The target is a bacterial YdhG-like domain-containing protein.

Target sequence: MDEHVNAYIEKQQSPQREICYELRRIILEALPGVQEEMKWGVPSYDHGNYYIVALKTHVNIGFALKGLSKAERLLLKGKGKTMRHLEVFSLEKIEEKRVVKLILLVHERTQVSSTQNKQ

Starting nanobody, numbered sequentially along the chain: DVQLQESGGGSVQAGGSLTLSCTASGLIVDTTAMGWYRQAPGKERELIATIFASGSINYKDSVQGRFIITRDNTGDNTKSTVTLQMNRLKPEDTAVYYCNTFDFSTDEQTWGQGTRVTVSS

Co-folded model of the target and the binder:
């Protein structure tokens, strides 16, 4: 577990702190051995393919769009060209199975790109 | 819409210093990270320094200890100026430097037009 990510989460107010910890757990369990680092000043995973950010009223979990179809991108909110997100307003509202499904979908799409880039 | 104004840059001898500045307006300060990427000739654009609204800072290892990013927020959550003080410059720091904003509430990014930095040996 990354020490700087832990310090970031500990500084957050409730309920964002607890939501951040739960989303962190979900990412780390879905992707064993994934790189965890601070990037853009927020927790980041798999070289920026995922992020967690605590905002004033909620927490966003971010997902890379690379390789996602137009229909798959509609599963996410935001206006970004490279990233979109889900919004989480409370710990009870985390739909873990949905979040895991999105994590694994994005991972599958980025793994195809990484394998092709080994050349 | 976020508007960026970049300034600074130029040519210096190795060991010298330069300062880059970027003023962003029309942004949501509390949700936006700001910083610099750079692109050397023939290389991919790389993120080198960022600062989030909370003051959280990250540097790429190659610039850690030489570059200093600071942020000054004004305009009631709508305007920020970031400054990159670049010290002990090396020829490998030669690149076009791009100011960048990333708004985490929308995932929108804004890019500056770029500022050329040339470091002579």
């Amino acid at each position: 577990m990354d020490e700087h990510v832990n310090a970031y989460i500990e500084k957050q107010q409730s309920p964002q702190r607890e939501i951040c910890y739960e989303l962190r757990r979900i990412i780390l369990e879905a992707l064993p051995g994934v790189q965890e680092e601070m990037k853009w000043g927020v927790p980041s995973y798999d070289h920026g393919n995922y992020y967690i950010v605590a905002l004033k009223t909620h927490v966003n979990i971010g997902f890379a769009l690379k390789g996602l179809s137009k229909a798959e991108r509609l599963l996410l909110k935001g206006k970004g060209k490279t990233m979109r997100h889900l919004e989480v307003f409370s710990l009870e509202k985390i739909e873990e199975k949905r979040v895991v499904k999105l994590i694994l979908l994005v991972h599958e799409r980025t793994q195809v790109s990484s394998t092709q880039n080994k050349q | 819409d976020v508007q960026l104004q970049e300034s600074g840059g130029g040519s210096v001898q190795a060991g010298g210093s330069l300062t880059l500045s970027c003023t962003a307006s029309g942004l949501i300060v509390d949700t936006t990270a700001m910083g610099w990427y750079r692109q050397a000739p023939g290389k991919e654009r790389e993120l080198i320094a960022t600062i989030f609204a909370s003051g959280s800072i990250n540097y790429k290892d190659s610039v850690q200890g030489r570059f200093i990013i600071t942020r000054d927020n004004t305009g009631d959550n709508t305007k920020s100026t970031v400054t990159l003080q670049m010290n002990r410059l090396k020829p490998e720091d030669t690149a076009v430097y791009y100011c960048n904003t990333f708004d985490f509430s929308t995932d929108e990014q804004t890019w500056g037009q770029g500022t050329r930095v040339t470091v002579s040996s």

None of these binders was made or tested; their structures and binding effects are all predictions.

## Aspartate at 104

What happens with F104D, in the binder's CDR3? Predicted binding is sharply reduced. The original phenylalanine rests against target W40, V42, Y51 and V53 while its backbone hydrogen-bonds to target N60. A small, charged aspartate probably suits this hydrophobic patch poorly, and the design has no reliable pose.

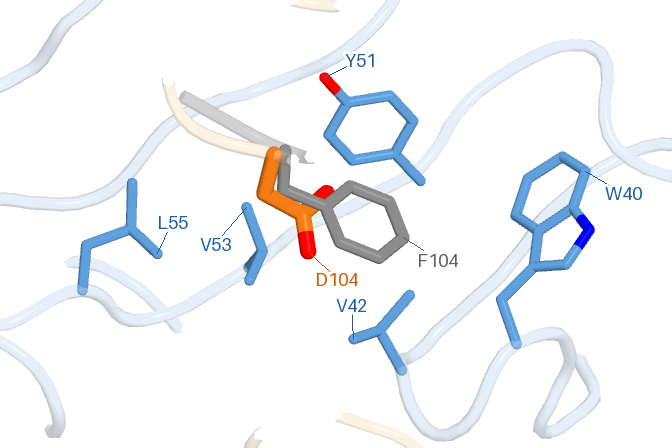
F104D laid onto the earlier pose, with the old side chain in gray, the new one in orange, and target W40, V42, Y51 and V53 in blue. The close-ups each come from a single predicted structure, whose polar contacts are dashed; some don't hold up in repeat predictions, and the text doesn't count them.

## Histidine at 104

How does F104H fare? It underperforms badly in silico. Histidine keeps a ring, but may be too small and polar for that patch. Its placement on the target is uncertain.

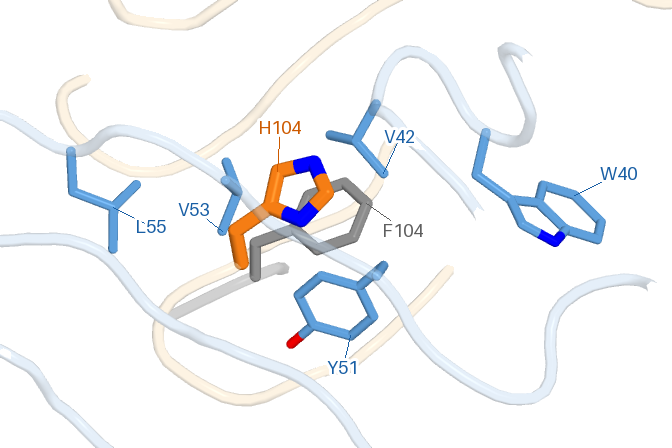
F104H beside target W40, V42, Y51 and V53.

## Aspartate at 102

What about F102D, also in CDR3? It is predicted to impair binding severely, leaving no trustworthy pose. Binder F102 leans on target M83, whose greasy side chain is probably a poor partner for a carboxylate.

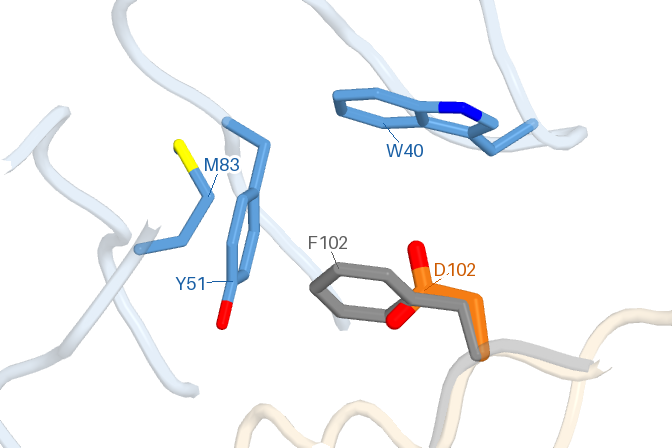
F102D laid onto the earlier pose, with target W40, Y51 and M83.

## Tyrosine at 104

What does F104Y do? Predicted binding is greatly reduced. Tyrosine adds only a hydroxyl, yet no dependable pose emerges, suggesting that the hydrophobic patch prefers a ring with a nonpolar tip.

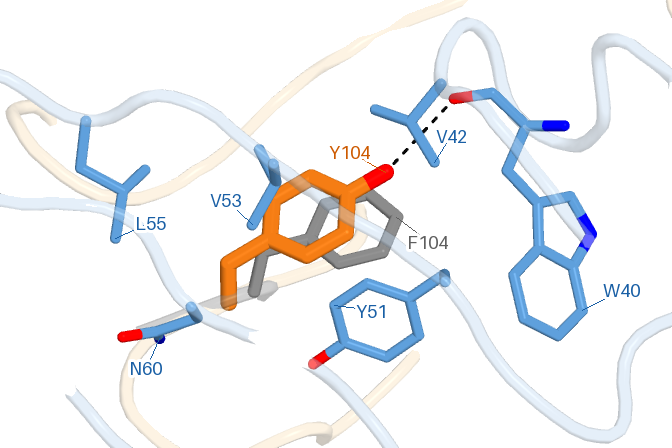
F104Y among target W40, V42, Y51, V53 and N60.

## Tyrosine at 52

And the same swap in CDR2, F52Y? It underperforms in silico, so the starting sequence remains the working design. Phenylalanine only grazes target W40, G41 and V53, whereas tyrosine presses against W40 and G41 and hydrogen-bonds to their backbone. These added contacts do not explain the loss.

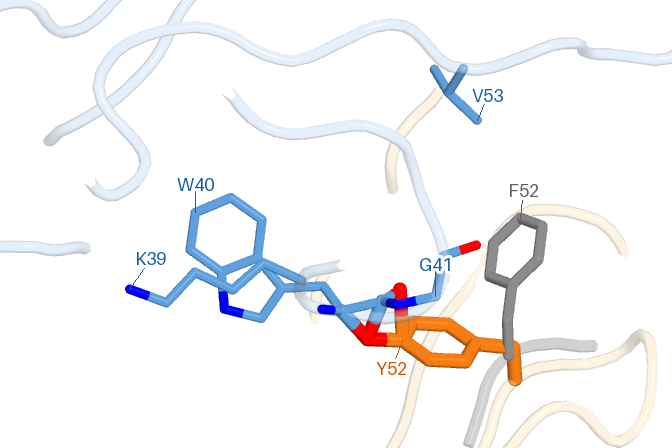
F52Y near target K39, W40, G41 and V53.

## Leucine at 52, tryptophan at 102

How does F52L+F102W compare? It outperforms the start in silico and becomes the working design. Binder L52 stays in light contact, while W102 keeps target M83 and also reaches W40 and Y51. Nearby, binder D107 shifts some of its packing from target H85 to Y51. Tryptophan's broader ring plausibly helps, but neither mutation is tried alone.

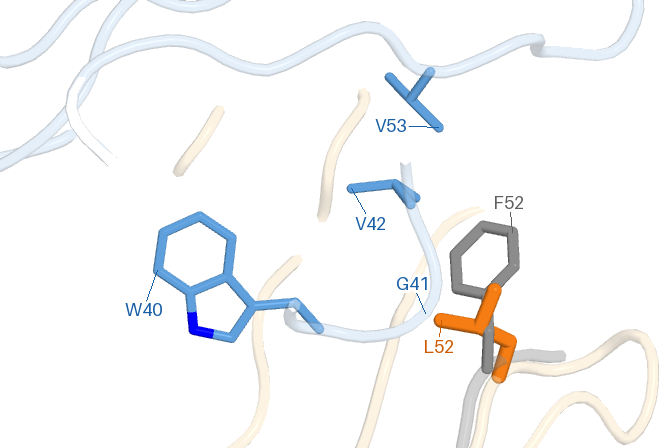
F52L with target W40, G41, V42 and V53.

## Arginine at 104

What comes of F104R? Predicted binding is heavily reduced, and the pose is unresolved. In the working design, binder F104 lies against target V42, Y51 and V53, where arginine would probably have to bury a charge.

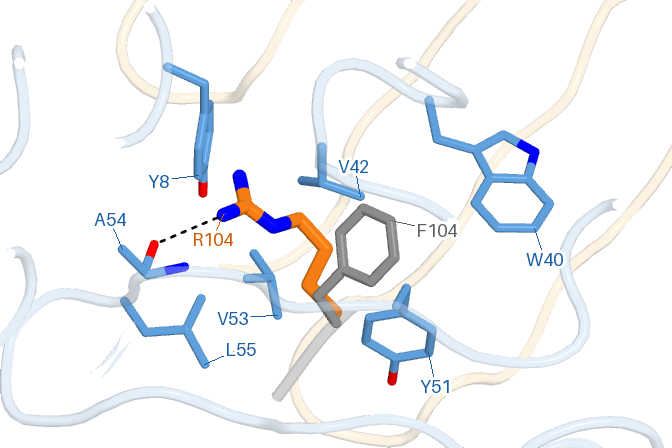
F104R alongside target W40, V42, Y51 and V53.

## Serine at 50

Does T50S, in CDR2, change anything? Predicted binding is essentially unchanged, and T50 stays. Serine touches target W40 as threonine does, and binder A33, Y37 and N100 also close in on it. Threonine's methyl group appears dispensable.

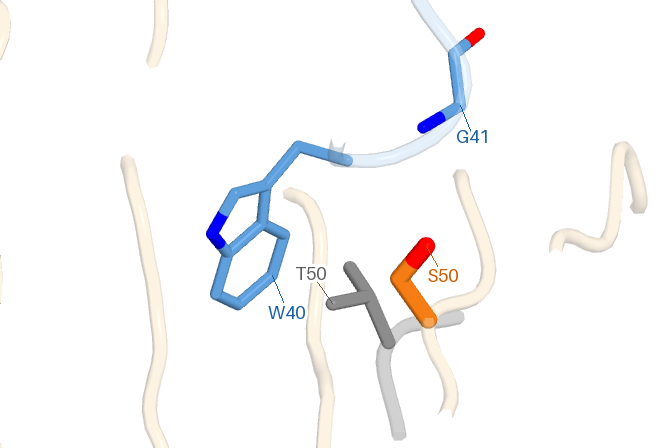
T50S next to target W40 and G41.

## Serine at 107

What is the effect of D107S, in CDR3? The design performs about the same in silico, so D107 is retained. Serine gives up aspartate's packing against target Y51, M83 and R84 but still hydrogen-bonds to Y51 and H85. A negative charge seems unnecessary here.

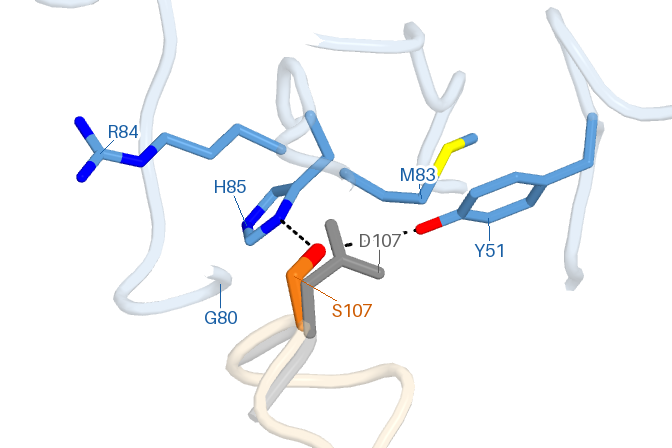
D107S with target Y51, M83, R84 and H85.

## Glutamate at 30, lysine at 50

Where does D30E+T50K lead? It is predicted to impair binding greatly, and the binder adopts a different pose. In CDR1, D30's salt bridge to target K56 gives way to E30 lying against target L55. Position 50 loses target W40 and finds no steady partner. Lysine may be too long and charged for that spot, though the mutations' effects cannot be separated.

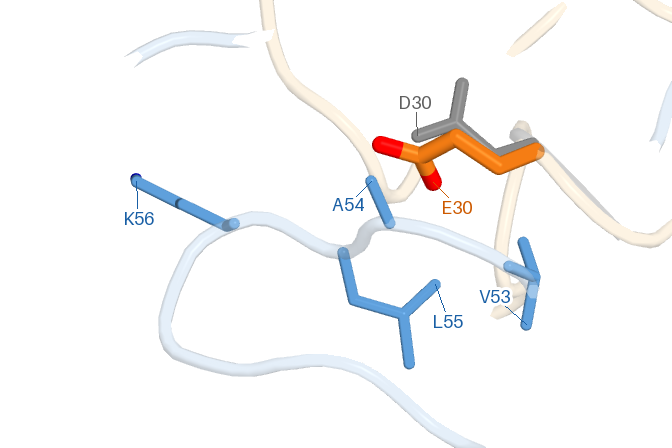
D30E with the old binder laid onto the new pose, near target V53, A54, L55 and K56.

## Glycine at 30

How about D30G? Predicted binding is about unchanged, and the working design keeps D30. Glycine loses the salt bridge to target K56 and makes no lasting contact, so that bridge probably contributes little.

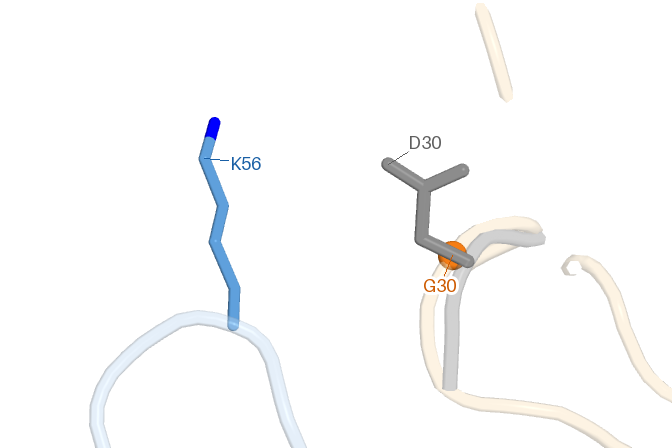
D30G near target K56.

## Asparagine at 56

What does S56N do in CDR2? Predicted binding is improved, and the mutation is carried forward. Serine brushes target G41, and the longer asparagine also skims target Y8. Such faint contacts offer little explanation for the gain.

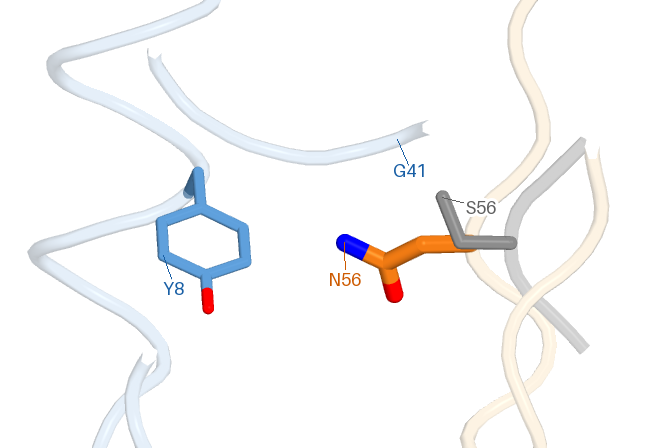
S56N with target Y8 and G41.

## Isoleucine at 50, phenylalanine at 56

How does T50I+N56F fare? It underperforms the working design by a wide margin in silico. Binder I50 still meets target W40, and F56 replaces asparagine's light contacts by settling against target M38 and G41. Binder N58 gains a hydrogen bond to W40's backbone, while framework Y37 loses its hydrogen bond to W40. The added bulk may disturb the fit around that tryptophan, but either mutation could be responsible.

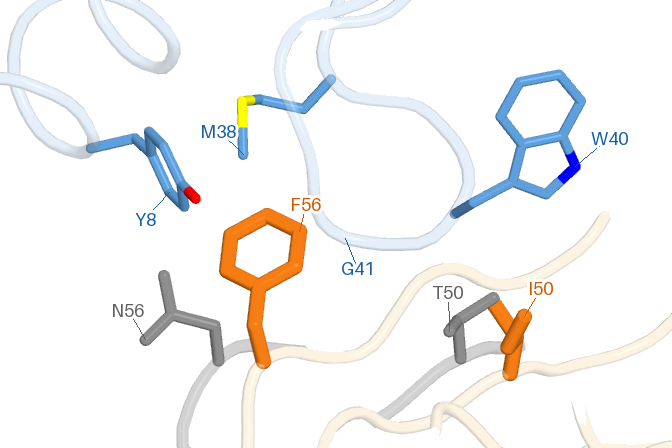
T50I+N56F among target Y8, M38, W40 and G41.

## Serine at 58

What happens with N58S, also in CDR2? It is predicted to improve binding and joins the working design. Asparagine only skirts target M38 through G41, whereas serine hydrogen-bonds to the backbone of W40 and G41. The shorter side chain seems to put its hydroxyl at a good distance from this loop.

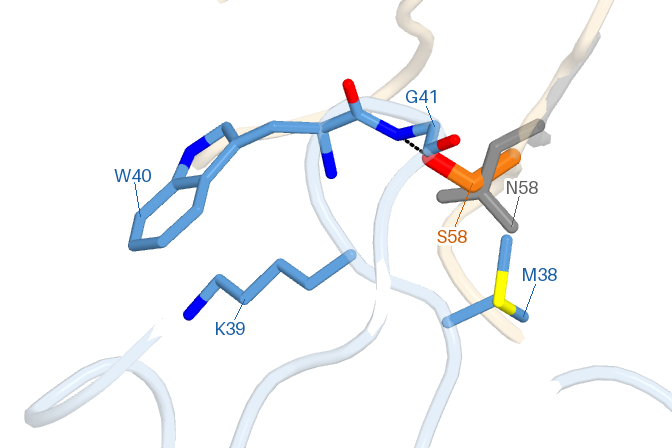
N58S beside target M38, K39, W40 and G41.

## Glutamate at 58, tyrosine at 104

What about S58E+F104Y? Predicted binding is steeply reduced. Binder E58 keeps serine's hydrogen bonds and adds packing against target M38 and K39. Y104 keeps phenylalanine's contacts and adds a hydrogen bond to the backbone of target W40. However, binder T106 loses its backbone bond to target G80. Since F104Y alone underperforms in the starting design, it probably contributes here; the role of S58E is unclear.

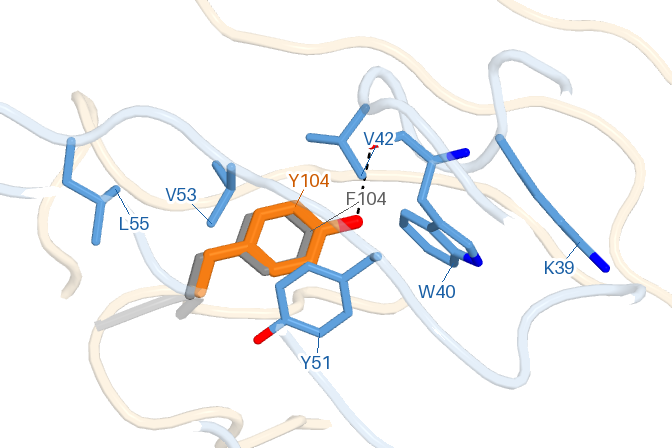
F104Y with target W40, V42, Y51 and V53.

## Isoleucine at 58

How does S58I compare? It strongly underperforms in silico. Isoleucine touches target G41 but has no hydroxyl for serine's hydrogen bonds, the likely reason for the drop. Binder L47 also loses its packing against target K39.

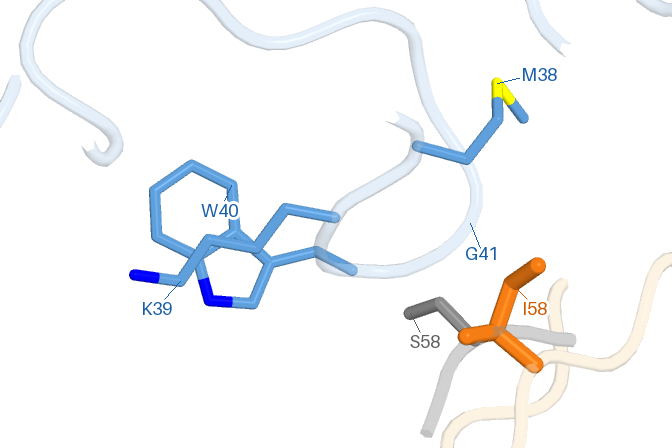
S58I near target M38, K39, W40 and G41.

## Proline at 104

What does F104P do? It is predicted to impair binding substantially. Proline retains target V53 and the backbone bond to N60 but loses V42 and Y51. Although binder A33, Y37 and N100 gain contact with target W40, S58 loses its hydrogen bonds and W102 leaves target M83. Removing the phenyl ring seems to unsettle the wider interface.

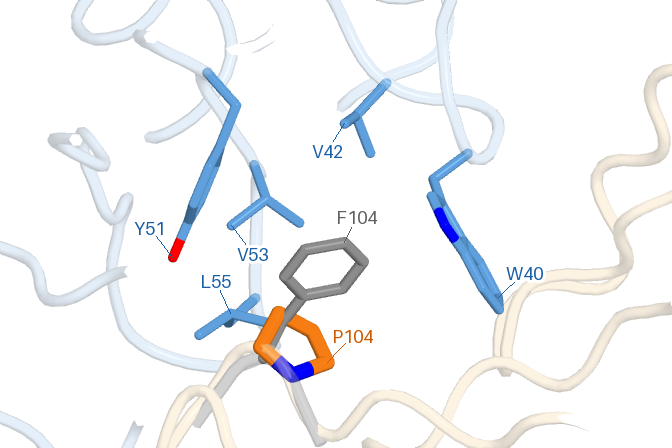
F104P among target W40, V42, Y51 and V53.

## What this target wants

The best design carries F52L+S56N+N58S+F102W. It far outperforms the start in silico, with a confidently predicted interface.

Final sequence: DVQLQESGGGSVQAGGSLTLSCTASGLIVDTTAMGWYRQAPGKERELIATILASGNISYKDSVQGRFIITRDNTGDNTKSTVTLQMNRLKPEDTAVYYCNTWDFSTDEQTWGQGTRVTVSS

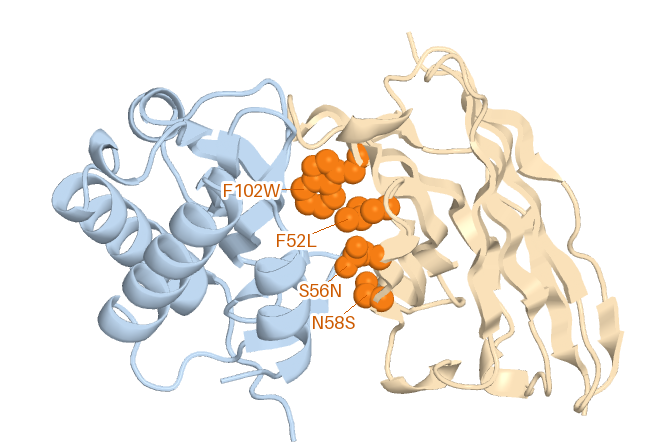
The final complex, with the target in pale blue, the binder in pale orange and the mutated side chains as orange spheres.

The predictions favor an aromatic core in CDR3. Position 104 needs phenylalanine against target V42, Y51 and V53, as every replacement tried does far worse. At 102, a large aromatic suits target M83, and tryptophan also spans W40 and Y51. Beside this core, binder T106 pairs its backbone with target K79 and G80, and either aspartate or serine at 107 hydrogen-bonds to target Y51 and H85.

Around the target's W40–G41 loop, the predictions favor compact side chains: serine at 58 to bond with the backbone, threonine or serine at 50, and leucine at 52, at least alongside W102. Framework Y37 and L47 help hold W40. Asparagine is preferred at 56, where in the final model it rests on target Y8 and hydrogen-bonds to K11.

The changes to avoid, by these predictions, are charge in the aromatic core, tyrosine at 52 or 104, and isoleucine at 58. Bulkier residues at 50 and 56 and glutamate at 58 also look risky, though that evidence comes only from paired mutations.